User: One residue stands out on this target: a phenylalanine in a loop, set between two valines, its greasy ring open to a partner. What would a minibinder of 92 residues need to sit well there? The target is the UbiC transcription regulator-associated domain-containing protein from Enterococcus, perhaps only one domain of it.
Target sequence: MITSDLKTNLNNSFKEMISHIILNSSVRLDEFHASVEDEILSIEFDIPLSIDTLRKIEFFEGDKLLSECSVFVPVNGDTLFKYRVEVK
Starting binder sequence: GKNTLTITYEVFNNKKKLSEEQLKKWYEARDKQREEFIERAKKRGLRPRVVSDGDSDIIYVEDPKTGELRAYAYLSIDKKKAKYEFKITFFN

Predicted structure:
């Protein structure tokens, strides 16, 4: 059983490690909104208009890849992306 | 009991409305996302099974040797909220 305090601490640690996000292996984002509430990590950012289809999201700490996910999301301008992680 | 990990990806159109062309692109993307998730599960030697309900797909991923549920995914489009959702739960 992972305690609530440990889940929150792990999510806060990951939140604080992220220096930037790379989209589609080429587009860098230095600005994003991250929060931990009720043991849930939430990361939000606007998808740049240069991206037609979001296919990959990479979370970095400096040069170190922390996490990677593959998606297939069409971007229709003025589009908000929200990523949530919950461990139960 | 076992831990589960749930990761949710949500995409919103900030105007809360989608044109017919935009909505068509979202349904095409949902179908592609479903196919890619299924293909990855098969490459890992697992057995995917799809249940579709118009605007939503649920993909169950089972261990073919034991029948144990190893993951499921939920793909949905909510036209009223202009939201595309892809949610994955992994069982540990």

Reply: That phenylalanine is the target's F72. The binder's helix 1 covers its loop, with A29 and K32 against F72, and K25, W26 and A29 against the target's P74. Beside it, the binder's strand 1 pairs with the target strand running from T79 to K88: the backbones of T4, T6, T8, E10 and F12 H-bond to those of K88, E86, R84, K82 and L80. All structures and binding effects discussed here are computed, not measured.

User: Start at the binder's strand 5. Y84 leans on the target's V73. What does Y84E do?

Reply: Predicted affinity decreases sharply, and the incumbent stays. The model finds no reliable placement for E84, so no new contacts can be read. A likely reason is that a charged side chain replaces an aromatic one beside a greasy valine.

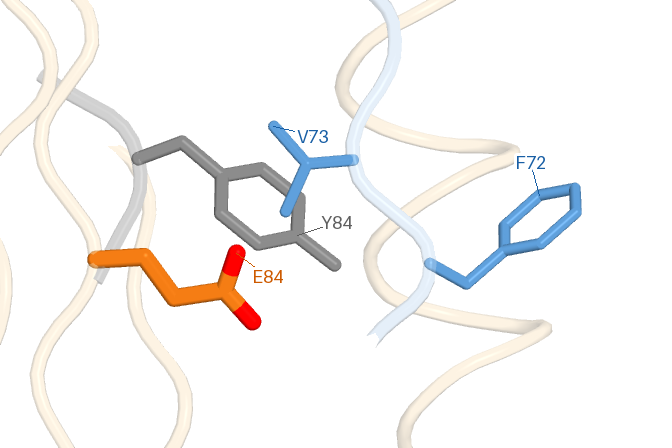
Y84E laid onto the earlier pose near the target's F72 and V73, with the old side chain gray, the new one orange and the target's residues blue. Throughout, dashed lines are the polar contacts of just the one model drawn; the description keeps to bonds found in a majority of the models.

User: Next, helix 1. E36 only grazes the target's F72. What if the step is E36N, which removes the charge?

Reply: Predicted affinity stays level, so E36 remains. N36 rests more firmly against F72, yet that brings no visible gain. Perhaps a small polar side chain adds little against an aromatic ring.

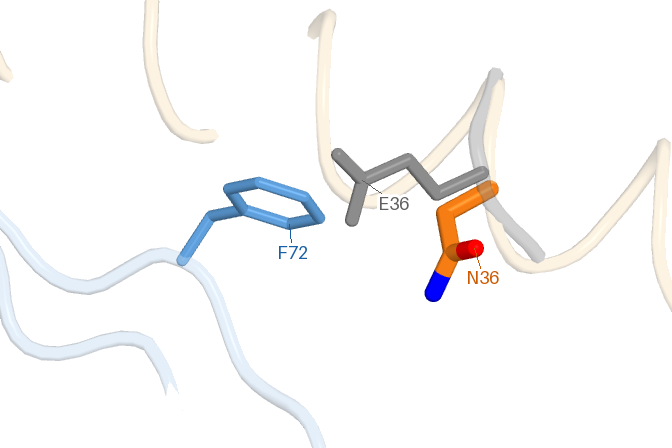
E36N beside the target's F72.

User: Now a double change in strand 1: L5K with E10D. What do the old residues do?

Reply: L5 brushes the target's V85, E86 and V87, while E10 pairs through its backbone with K82. Together the two changes leave predicted affinity about where it was, and neither is kept. K5 lies against V85 and V87. D10 keeps the backbone pairing and forms a salt bridge with the target's R84, as opposite charges can, but F12 loses its contact with K82. That loss may offset the gain.

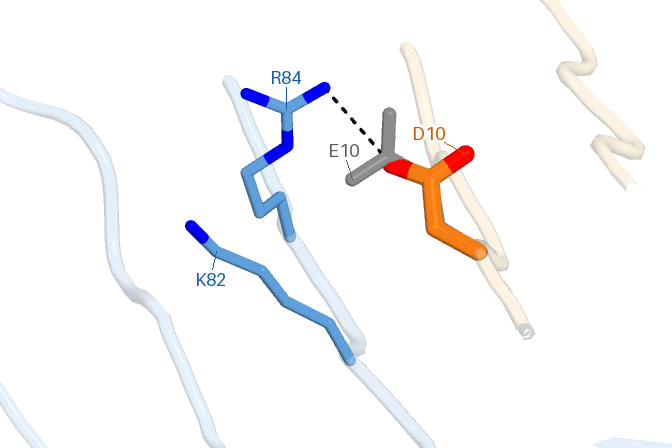
E10D, one of the paired changes, near the target's K82 and R84.

User: Try position 5 alone, then: L5R, again replacing a leucine that skims V85, E86 and V87.

Reply: No real difference in predicted affinity; the incumbent keeps L5. R5 touches E86 and V87 only lightly. With so little contact before or after, the side chain's character probably counts for little here.

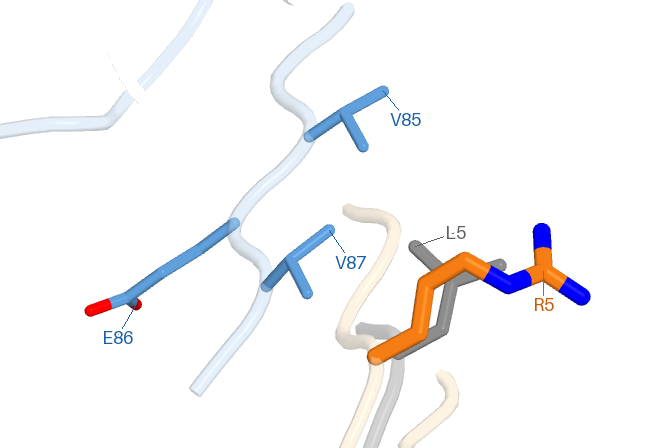
L5R near the target's V85, E86 and V87.

User: F12 looks more involved. Its backbone pairs with the target's L80, and its ring sits against L80 and K82. Does F12Y matter?

Reply: Hardly: predicted affinity is about even, and F12 stays. Y12 keeps the backbone pairing and the contact with K82 but no longer rests on L80. The likely reason for the small effect is that tyrosine is still a large aromatic, with just one hydroxyl added.

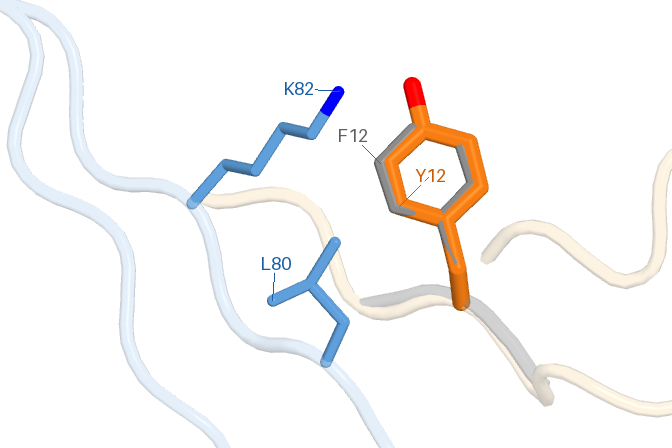
F12Y near the target's L80 and K82.

User: And E10D without a partner? E10 pairs with K82 through its backbone.

Reply: Predicted affinity holds steady, and E10 stays. D10 makes the same backbone pairing, this time without the salt bridge to R84. Both side chains are acidic and differ mainly in length, which fits the flat result.

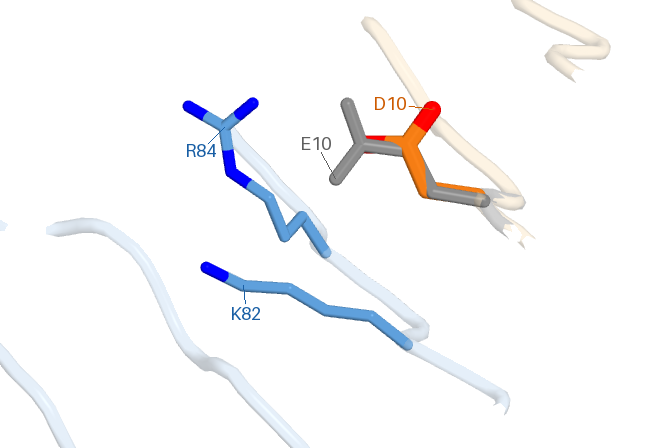
E10D near the target's K82 and R84.

User: T6 also pairs by its backbone, with the target's E86. Would T6R help, with a positive charge so close to an acid?

Reply: Predicted affinity decreases, so T6 is retained. The model gives R6 no dependable position, and any attraction to E86 does not show. Arginine is far bulkier than threonine, which may disturb the pairing of the strands.

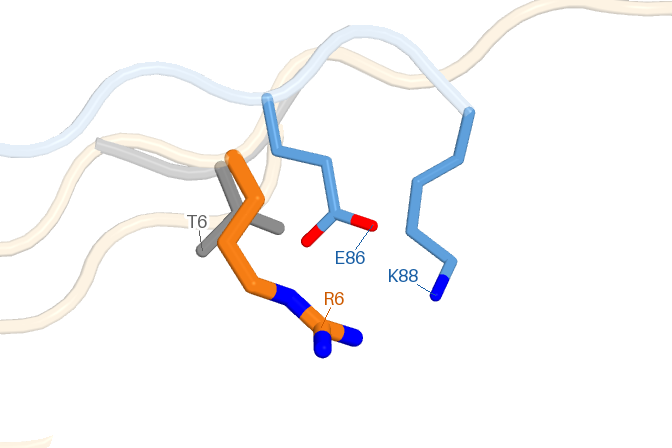
T6R near the target's E86 and K88.

User: Another pair: I7V in strand 1 and K32R in helix 1. I7 sits on the target's Y83 and K32 on F72.

Reply: The pair leaves predicted affinity essentially unmoved, and the incumbent stands. V7 still meets Y83, and R32 still meets F72. Both swaps preserve the type of side chain, greasy for greasy and positive for positive, which probably explains the quiet outcome.

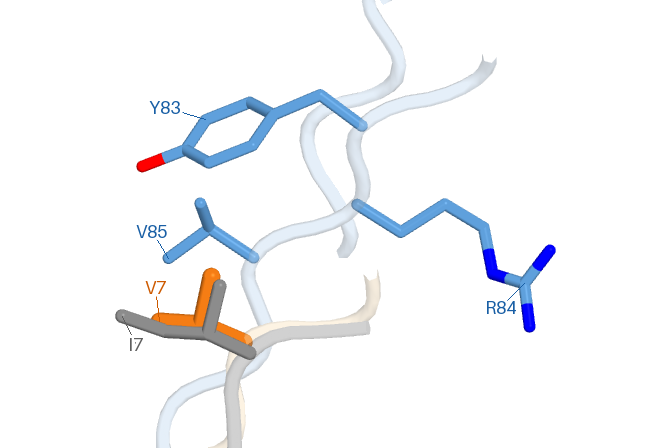
I7V, one of the paired changes, near the target's Y83, R84 and V85.

User: What if K32 loses its charge altogether, as K32V, where the lysine rests on F72?

Reply: Predicted affinity again comes out level; K32 remains. V32 also rests on F72. Valine is greasier but shorter than lysine, so one effect may cancel the other.

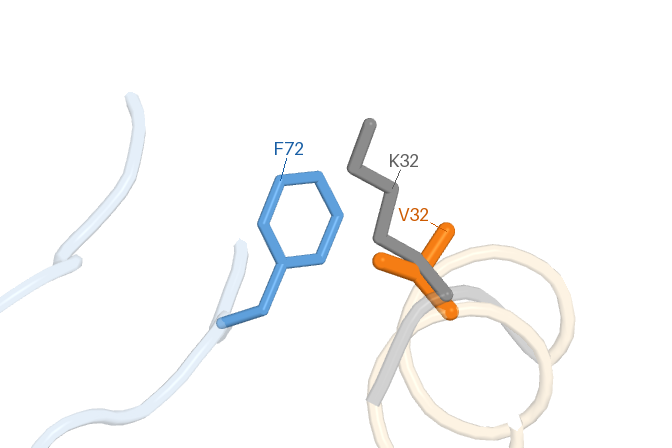
K32V beside the target's F72.

User: At the end of strand 1, N13 just skims the target's N76, G77 and D78. The step is N13W.

Reply: Predicted affinity increases, and W13 joins the incumbent. It settles against N76 and T79. Elsewhere, W26's side chain gains an H-bond to the backbone of P74, while Q33's side chain loses one to the backbone of F72. The broad aromatic surface of tryptophan, where asparagine offered little, is a plausible cause.

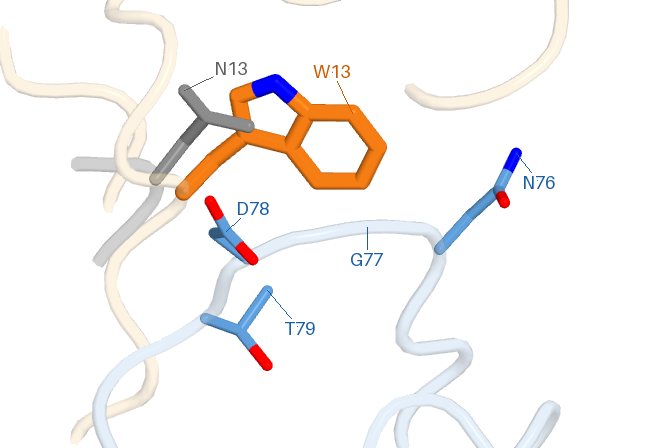
N13W near the target's N76, G77, D78 and T79.

User: With W13 in place, consider F12Y again, now with E36D. F12 pairs with L80 and touches K82; E36 lies on F72.

Reply: Predicted affinity does not shift noticeably, so neither change is carried forward. Y12 keeps only its backbone pairing, and D36 still lies on F72. N3 gains contact with the target's I2 and Q33 with V71, but W13 leaves T79 and W26 loses its H-bond to P74. These gains and losses may balance.

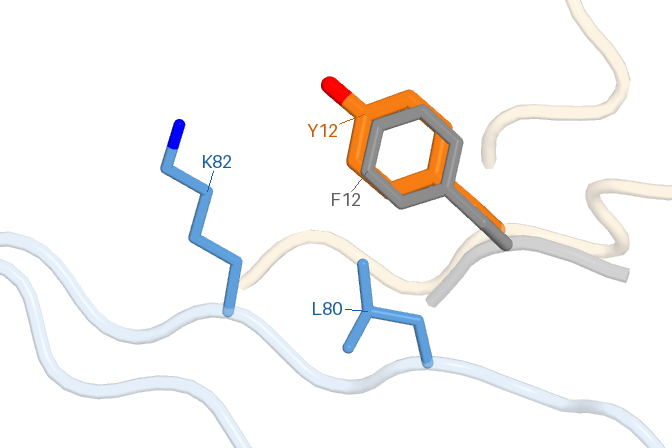
F12Y, one of the paired changes, near the target's L80 and K82.

User: Then N14M with E36K. N14 pairs with the target's D78 by its backbone and also rests on it; E36 lies on F72.

Reply: Predicted affinity decreases, and both original residues stay. Neither M14 nor K36 gets a trustworthy placement. Methionine gives up asparagine's polarity beside the charged D78, which may hurt, but the pair cannot show which change is to blame.

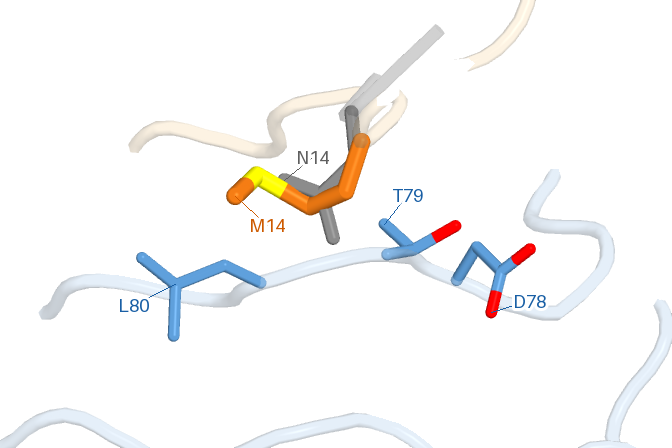
N14M, one of the paired changes, near the target's D78, T79 and L80.

User: A82, in strand 5, has no lasting contact with the target. Can A82N do anything?

Reply: It can: predicted affinity increases, and N82 enters the incumbent beside W13. N82 touches nothing on the target either. F12 regains L80 and W26 reaches V73, yet V11 lets go of T79 and W13 loses its contacts with N76 and T79. The contacts do not explain the gain.

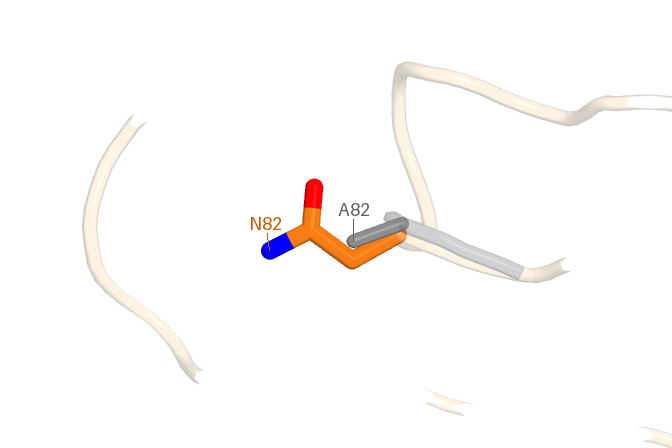
A82N, with no target residue close enough to be drawn.

User: Back to position 32, where lysine rests on F72. K32E reverses its charge.

Reply: Predicted affinity is nearly unchanged, and K32 stays. E32 still touches F72 and adds a salt bridge with the target's R55, opposite charges meeting, while E36 gains an H-bond to S70. Such surface charge pairs may add little overall.

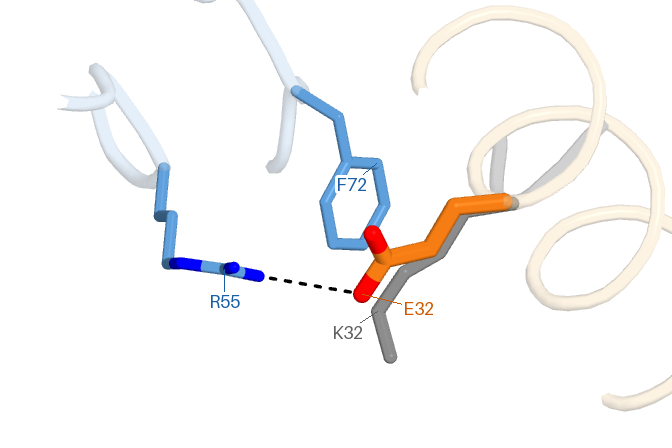
K32E near the target's R55 and F72.

User: Two changes on helix 1: A29G and E36D. A29 sits on F72 and P74, and E36 on F72.

Reply: Predicted affinity increases, and both changes are carried forward with W13 and N82. G29 now merely skims F72, while D36 still rests on it. Glycine's lack of a side chain may let the helix sit differently over the loop, but the two changes came together, so the credit stays undivided.

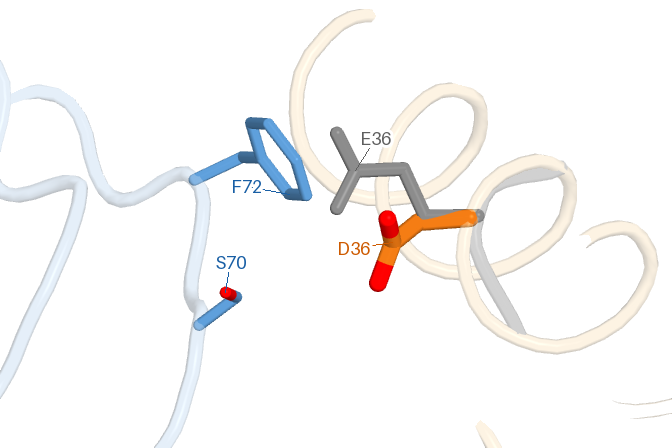
E36D, one of the paired changes, near the target's S70 and F72.

User: K24, also on helix 1, has no steady contact with the target. What about K24E?

Reply: Predicted affinity decreases sharply, and K24 stays. E24 makes no steady contact either. V11 gains T79, N14 an H-bond to D78 and Q33 contact with V71, while W26 loses V73. The charge is reversed, but the contacts do not account for so large a drop.

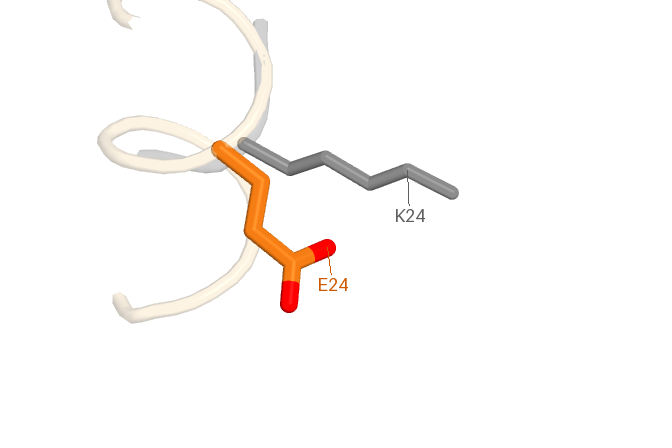
K24E, with no target residue close enough to be drawn.

User: So which design ends up on top?

Reply: The one carrying N13W, A82N, A29G and E36D. Its predicted affinity is far above the starting design's.
Final binder sequence: GKNTLTITYEVFWNKKKLSEEQLKKWYEGRDKQREDFIERAKKRGLRPRVVSDGDSDIIYVEDPKTGELRAYAYLSIDKKKNKYEFKITFFN

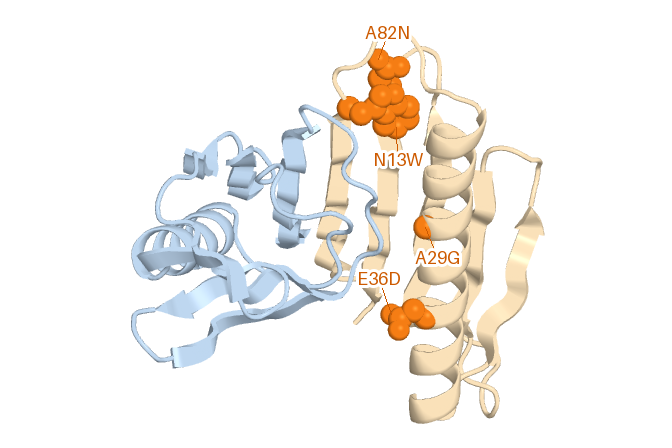
The whole final complex, target pale blue and binder pale orange, with the changed side chains as orange spheres.

User: What, then, does this target want from a binder?

Reply: The predictions favor a strand laid along T79 to K88, held by the backbones of T4, T6, T8, E10, F12 and N14. Keep position 6 small, since arginine there lowers predicted affinity. Position 12 suits a large aromatic, F or Y. Position 10 accepts either acid, and position 5 is permissive.

Over the F72 loop, they favor a helix with W26 against V73 and P74. Position 32 tolerates positive, greasy or negative side chains. At position 36, N and D both serve; K appeared only alongside N14M, in a losing pair, so be wary of both. G29 with D36 is favored as a pair.

W13 is favored too, though its contacts fade in later models. N82 helps and K24 matters for reasons the contacts leave open, so avoid an acid at 24. Avoid one at 84 as well, where the starting tyrosine meets V73.